Interviewer: The target is a clan AA aspartic protease from a Candidatus Bathyarchaeota archaeon, possibly just one domain of it: MKSISYNYIDDGYSSTGRKLPNVPVVTLLLRRRDRRLQAKGLAIVDTGFDGSIYPSISLLRLLEGMKPKQVEYLFHPLYARIDCEVYELDAFLLDGSEQVSLGQVLVYAPTDPDYISDEVLIGREILNNHRILLNGPISNLNIEY

The starting design is a 63-residue minibinder: VEEEEEDPNSLYSRFKRAIKRKRKAGEKVKLRKRFRETIIRRLDNGEEVVIKNDDLDAELEEQ

Folding the sequences together gives this model.
């Protein structure tokens, strides 16, 4: 059994000065084959997200000139339908200098700017392929692969 | 510098314009730097170079 660990990251303070809980993140690499471009950054582990990868606006730079694989809806219980252009990329988790392949994953890019996240999310389509330990008391997560 | 190759109809371009429009209208649109992606090109010899690491907030605040 192999695994990779990540420390949570600090999320600062609330408007009233209360320390916000640390955030479980992974270090994600997304690679496109056709232009030899890749993007590296943090992704929030979000078990409430039923998709694969939900992009920030800065991640959209990687998608420039790509053709979407498909158009699809994400359903949100409060906002109803979120229309997305869906892109397929190679994905990796980074562990120091090592790259742990997640295979090909989907990026669900909303077409309405009102629904873009300022943070990248990794959701259940990827997370459910792994045993994951969220060890909140030590602000650490472990992913088996 | 190569500013070319920006597709004005891309999601990125449309989203940049939408954010600029909201900020001009007085809306506070906050983009967190700690989640900024680094764009990297892989050269033919296997080396990787950073080609895009600009602060999007600076780009959007620029008139």
């Amino acid at each position: 059994m192999k695994s990779i660990s990540y420390n949570y990251i600090d999320d600062g303070y609330s408007s009233t000065g209360r320390k916000l809980p640390n955030v479980p993140v992974v270090t994600l690499l997304l690679r496109r084959r056709d232009r030899r471009l890749q993007a590296k950054g943090l992704a929030i582990v979000d078990t409430g997200f039923d998709g694969s990868i939900y992009p920030s606006i800065s991640l959209l730079r990687l998608l420039e000139g790509m053709k979407p694989k498909q158009v699809e809806y994400l359903f949100h219980p409060l906002y109803a339908r979120i229309d997305c252009e869906v892109y397929e990329l190679d994905a990796f988790l980074l562990d120091g200098s090592e790259q742990v392949s997640l295979g090909q994953v989907l990026v669900y890019a909303p077409t309405d700017p009102d629904y873009i996240s300022d943070e990248v999310l990794i959701g259940r389509e990827i997370l459910n392929n792994h045993r994951i330990l969220l060890n909140g008391p030590i602000s650490n997560l472990n992913i088996e692969y | 510098v190569e500013e070319e190759e920006e597709d004005p109809n891309s999601l990125y371009s449309r989203f940049k314009r939408a954010i600029k429009r909201k900020r001009k209208a007085g809306e506070k649109v906050k983009l967190r730097k700690r989640f900024r992606e680094t764009i990297i090109r892989r050269l033919d010899n296997g080396e990787e170079v950073v080609i895009k690491n600009d602060d999007l907030d600076a780009e959007l605040e620029e008139q």

Where do they meet?

Designer: The binder's first helix lays Y12 and F15 against target I57 and L60. A loop carrying R32 and F35 reaches target I9 and the acidic D11, D118 and E119. Binder T38, I40 and R42 then pair, backbone to backbone, with target K40, Q38 and R36. These structures, and whether binding rises or falls, are computed predictions that no measurement has confirmed.

Interviewer: What do the binder substitutions R36->Y, R42->W and L43->E do in the first round?

Designer: Binder R36 grazes target S58, L43 has no stable contact, and R42 bonds to target R36 near the like-charged target R31. Predicted binding is about unchanged, so the starting design stays. W42 keeps the backbone bond and lies against target R31, R36, L37 and Q38, while E43 forms a salt bridge with target R36. Packing lost elsewhere may offset these additions.

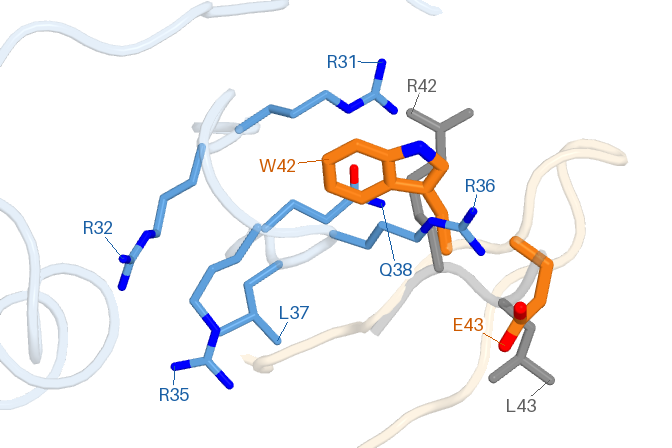
R42->W and L43->E near target R31, R36, L37 and Q38, with old side chains gray, new ones orange and target residues blue. These views use one predicted model apiece and draw its polar contacts as dashes; the discussion ignores those that don't recur across predictions.

Interviewer: What about F15->M with E48->Q?

Designer: F15 nestles among target I57, L60, P110 to P113 and I116, and E48 hydrogen-bonds to target Q38. The variant is a poorer predicted binder. It cannot be placed reliably, but flexible methionine may fill that hydrophobic patch less well than a ring.

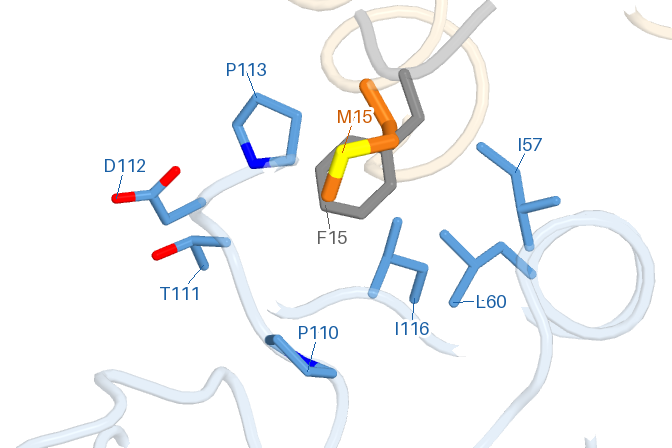
F15->M among target I57, L60, P113 and I116.

Interviewer: And F35->Y with R41->K?

Designer: F35 touches target I9, L42, I44 and E119, and R41 rests on target L37. The pair is predicted to boost binding and is kept. Both new residues retain those contacts, except with target L42, and binder R32 adds a backbone hydrogen bond to target D118. Tyrosine's hydroxyl may suit this border between hydrophobic and acidic surface.

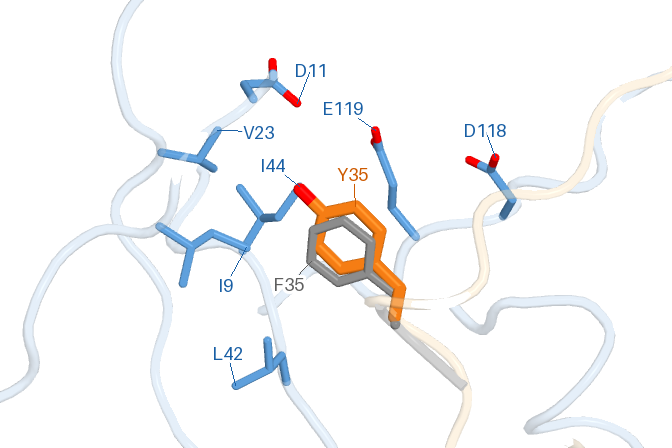
F35->Y near target I9, D11, I44 and E119.

Interviewer: How do D44->E and N53->E fare?

Designer: D44 forms a salt bridge with target R36, while N53 brushes target S58 and R61. This ranks worse than the best design so far. No dependable pose emerges, so the contacts offer no explanation.

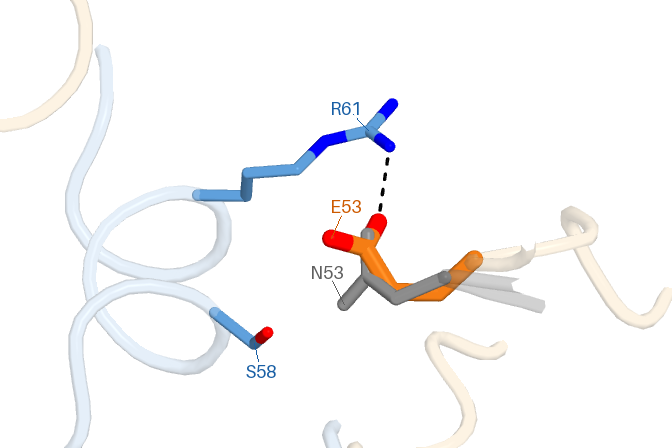
N53->E beside target S58 and R61.

Interviewer: What happens with L11->I, I39->M and L56->F?

Designer: L11 touches target T111, I39 touches target A39, and L56 skims target I57 and S58. The result is a large predicted loss. The binder's placement becomes uncertain. All the new residues are still hydrophobic, so shape may be the problem, though no single substitution can be blamed.

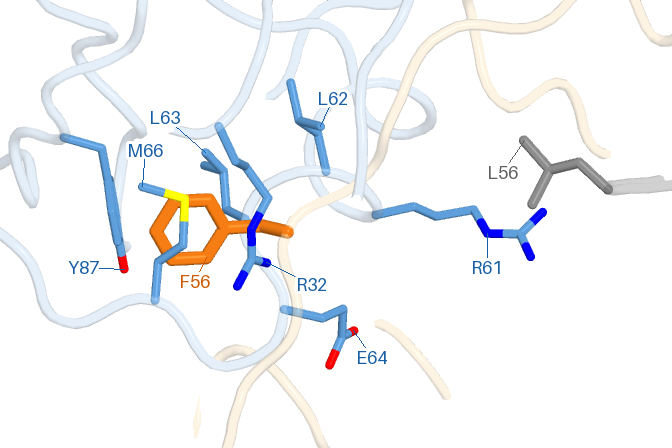
L56->F, with the variant laid onto the earlier pose, near target R61, L62 and E64.

Interviewer: And K22->R with E37->N?

Designer: K22 forms a salt bridge with target D114. E37 sits against target A39, K40 and L59, hydrogen-bonding to target S56, S58 and the L59 backbone. The predicted effect is positive, and both carry forward. R22 loses the bridge, while N37 keeps the packing and bonds to target S58. A neutral residue may be easier to bury there than a charge.

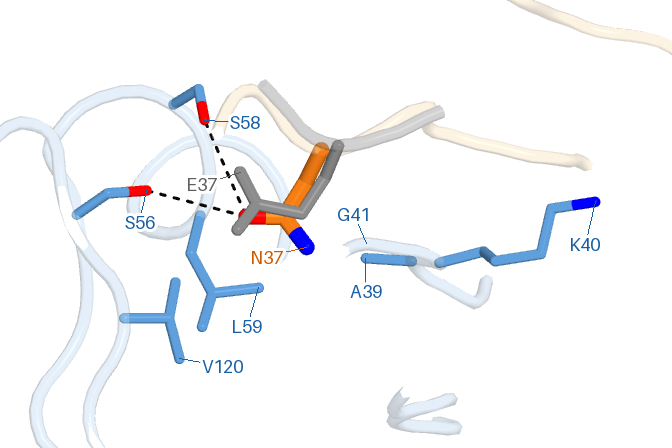
E37->N among target A39, K40, S58 and L59.

Interviewer: What comes of E5->P and R32->K?

Designer: E5 has no lasting contact, whereas R32 forms salt bridges with target D11, D118 and E119. The pair is predicted to diminish binding. P5 stays off the target, and K32 loses the bridge to target D118. Arginine's broad charged tip probably spans this acidic cluster better, though proline could also contribute.

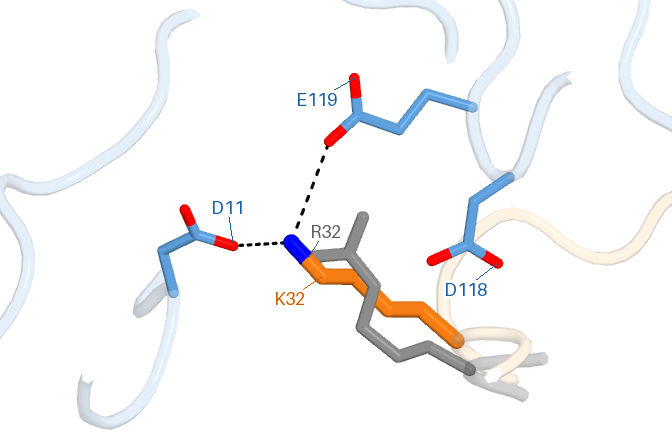
R32->K beside target D11, D118 and E119.

Interviewer: How about S10->T with I40->K?

Designer: S10 hydrogen-bonds to target E64, and I40 both pairs with and leans on target Q38. This is a predicted loss. T10 keeps its bond and adds packing, while K40 retains only the backbone bond. That suggests isoleucine's branched, strand-favoring side chain is useful here.

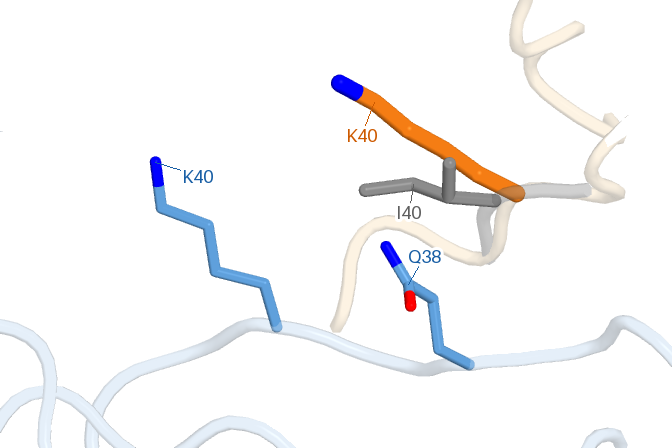
I40->K beside target Q38 and K40.

Interviewer: And R32->Y with Y35->M?

Designer: R32 engages the target's acidic cluster, and Y35 covers target I9, I44 and E119. The variant ranks far worse. There is no trustworthy pose to inspect, but removing both the positive charge and the ring at 35 plausibly unseats the loop.

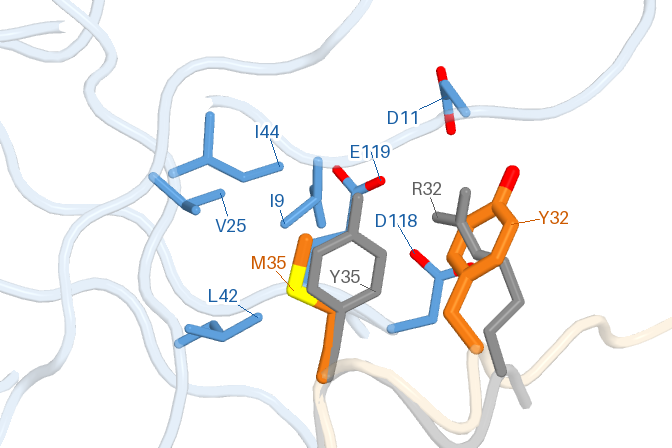
R32->Y and Y35->M near target I9, D11, I44 and E119.

Interviewer: What do T38->S, E48->Q and I51->L do?

Designer: T38 pairs with the backbone of target K40, E48 bonds to target Q38, and I51 grazes target L37. The predicted effect is negative. All those contacts survive while packing shifts elsewhere, so the cause is unclear. Serine's weaker preference for strands is one possibility.

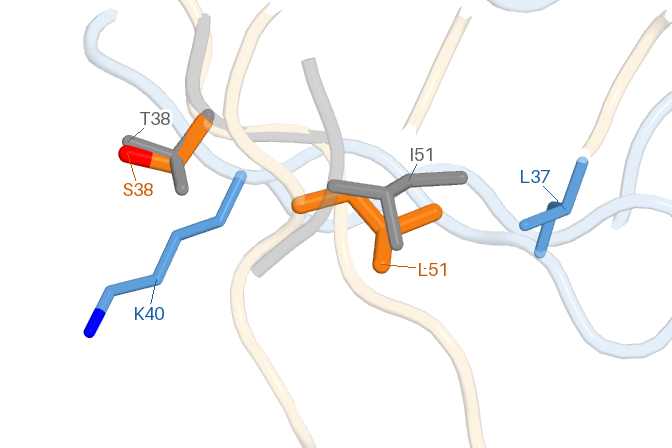
T38->S and I51->L near target L37 and K40.

Interviewer: How does the round with Y35->N and K52->R go?

Designer: Y35 lies on target I9, I44 and E119, and K52 rests against the like-charged target R61. The variant is a far poorer predicted binder. Its position is unresolved, but small, polar asparagine probably cannot replace the ring's packing.

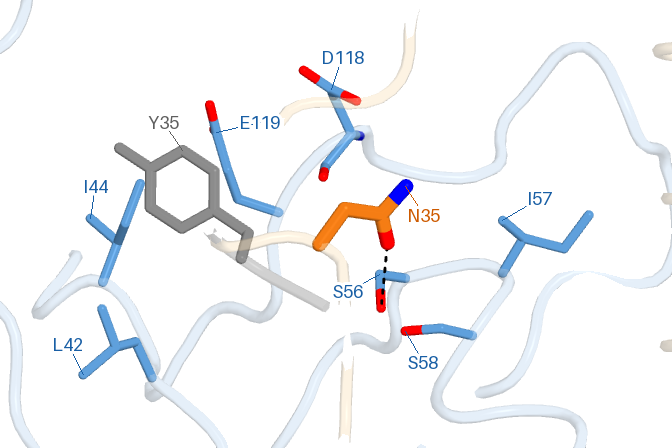
Y35->N with target L42, I44 and E119.

Interviewer: And L11->F with R42->A?

Designer: L11 now touches target L60 and T111. R42 pairs with target R36 and leans on target Q38. The predicted loss is large, and no reliable pose is found. Phenylalanine may crowd the helix contact, or alanine may leave the strand's end unsupported.

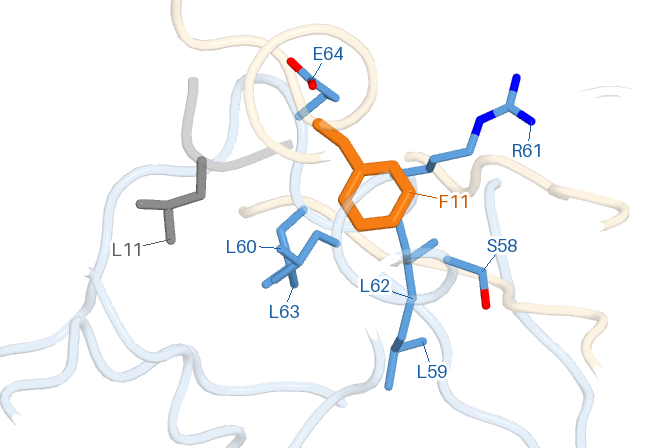
L11->F, with the variant laid onto the earlier pose, near target L60, R61 and E64.

Interviewer: What about T38->I with K52->Y?

Designer: T38 pairs with target K40, and K52 touches target R61. These are predicted to diminish binding sharply. I38 loses the backbone pairing and meets target S58 instead, Y52 has no stable contact, and salt bridges to target D11 and R61 disappear elsewhere. Disturbed strand pairing is a likely contributor.

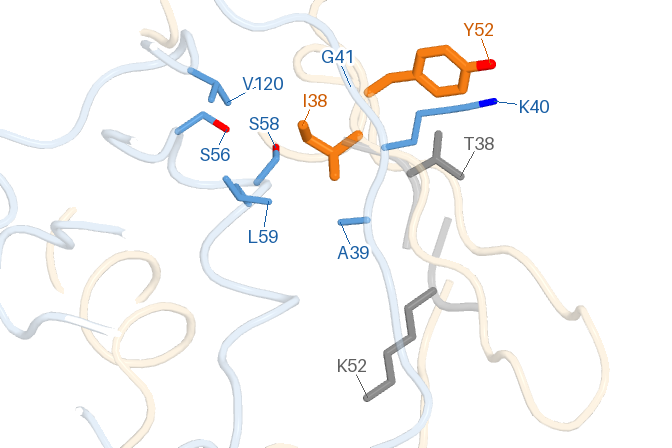
T38->I and K52->Y with target A39, K40 and S58.

Interviewer: How do R14->K, N37->V and I51->V fare?

Designer: R14 skims target T111 and P113, and I51 skims target L37. N37 sits against target A39, K40 and L59 and bonds to target S58. The set brings a predicted gain and becomes the best design so far. K14 bonds to the backbone of target T111 and rests on target P113. V37 trades a side-chain bond to target S58 for packing, and V51 changes little. Either the new helix contact or valine's hydrophobic fit could be responsible.

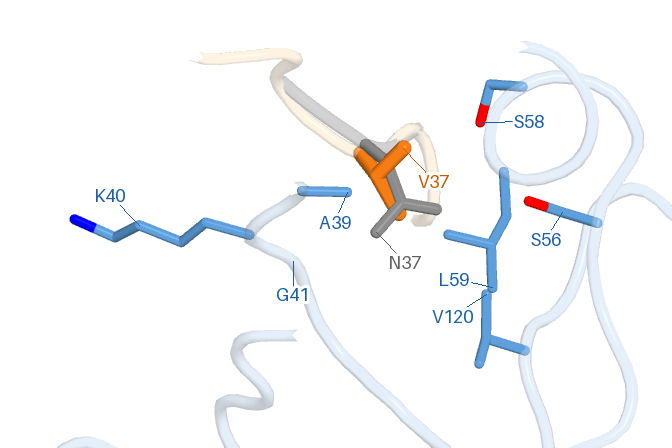
N37->V among target A39, K40, S58 and L59.

Interviewer: And E3->L with L56->I?

Designer: E3 has no regular partner, and L56 only brushes target I57. This is a better predicted binder, and both substitutions stay. L3 reaches target L37 and R61, I56 settles against target I57, and binder D54 gains a salt bridge with target R61. The added nonpolar contact probably helps, though the credit cannot be divided.

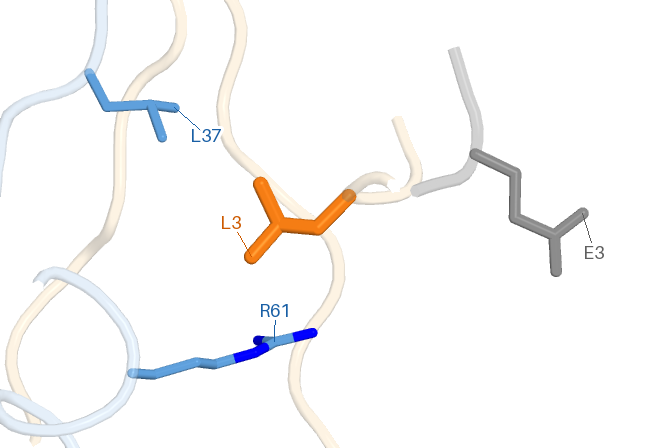
E3->L, with the old binder laid onto the new pose, near target L37 and R61.

Interviewer: What happens with L31->F and R42->N?

Designer: L31 touches target I57, while R42 pairs with and lies against target R36. The predicted effect is strongly negative. The binder shifts, F31 adds contact with target D118, and N42 loses the backbone bond, touching target L37 instead. The strand's end may need a larger side chain to hold it in place.

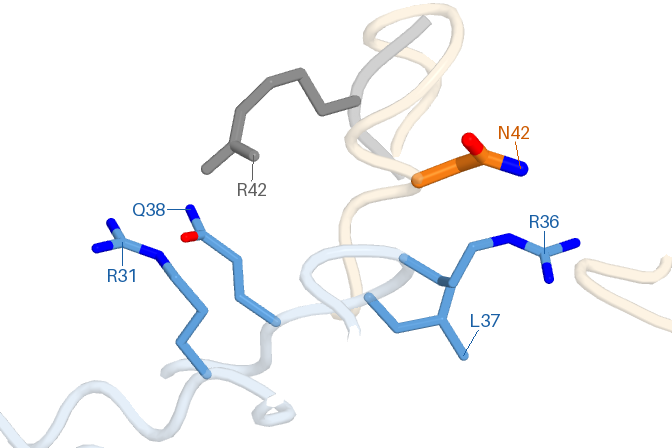
R42->N near target R31, R36, L37 and Q38.

Interviewer: And R42->N with K52->S?

Designer: R42 again starts paired with target R36, and K52 has a backbone hydrogen bond to target R61. The variant ranks far worse. The binder moves, N42 again gives up the pairing, and S52 merely grazes target S58. The repeated pattern points to N42, although it never appears alone.

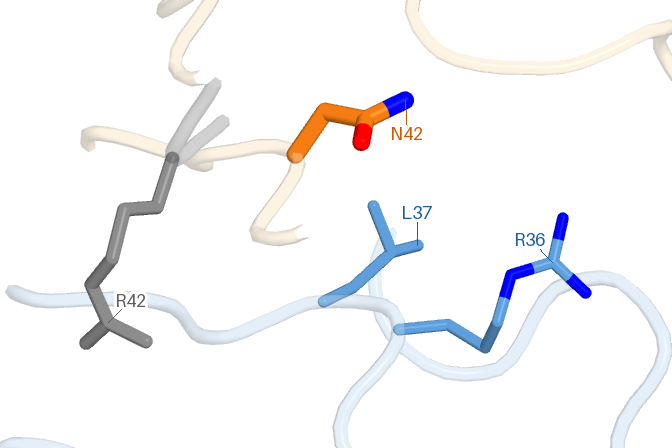
R42->N, with the old binder laid onto the new pose, near target R36 and L37.

Interviewer: Which design is best overall?

Designer: The one carrying E3->L, R14->K, K22->R, F35->Y, E37->V by way of asparagine, R41->K, I51->V and L56->I. It is a far better predicted binder than the start, with a confidently modelled interface. Its sequence is: VELEEEDPNSLYSKFKRAIKRRRKAGEKVKLRKRYRVTIIKRLDNGEEVVVKNDDIDAELEEQ

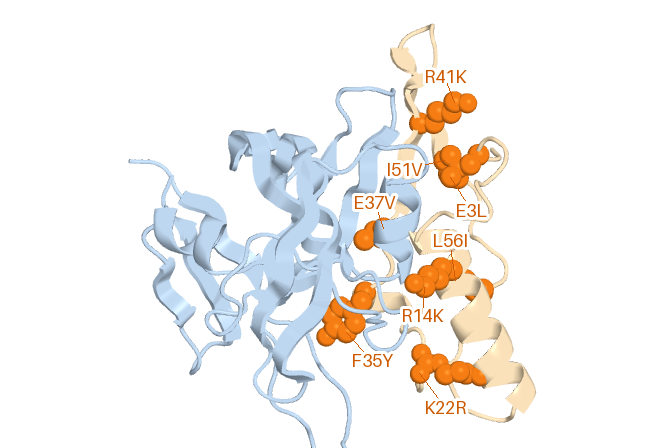
The whole final complex, with the target pale blue, the binder pale orange and side chains that differ from the start as orange spheres.

Interviewer: So what does this target want from a binder?

Designer: Substitutions come in groups here, so each preference is an inference. On the helix, the predictions favor aromatic Y12 and F15 over the patch around target I57 and L60, with leucine at 11 and lysine at 14 by target T111. In the loop, they favor arginine at 32 for target D11, D118 and E119, and a ring at 35, preferably tyrosine, over target I9 and I44. A compact, uncharged residue suits 37, and aliphatic side chains at 3 and 56 extend the packing.

Along the strand, they favor intact backbone pairing with target K40, Q38 and R36, supported by threonine at 38, isoleucine at 40 and a large side chain at 42, where arginine and tryptophan both keep the bond. They disfavor shrinking 42, removing the rings at 15 or 35, and replacing arginine at 32, even with lysine.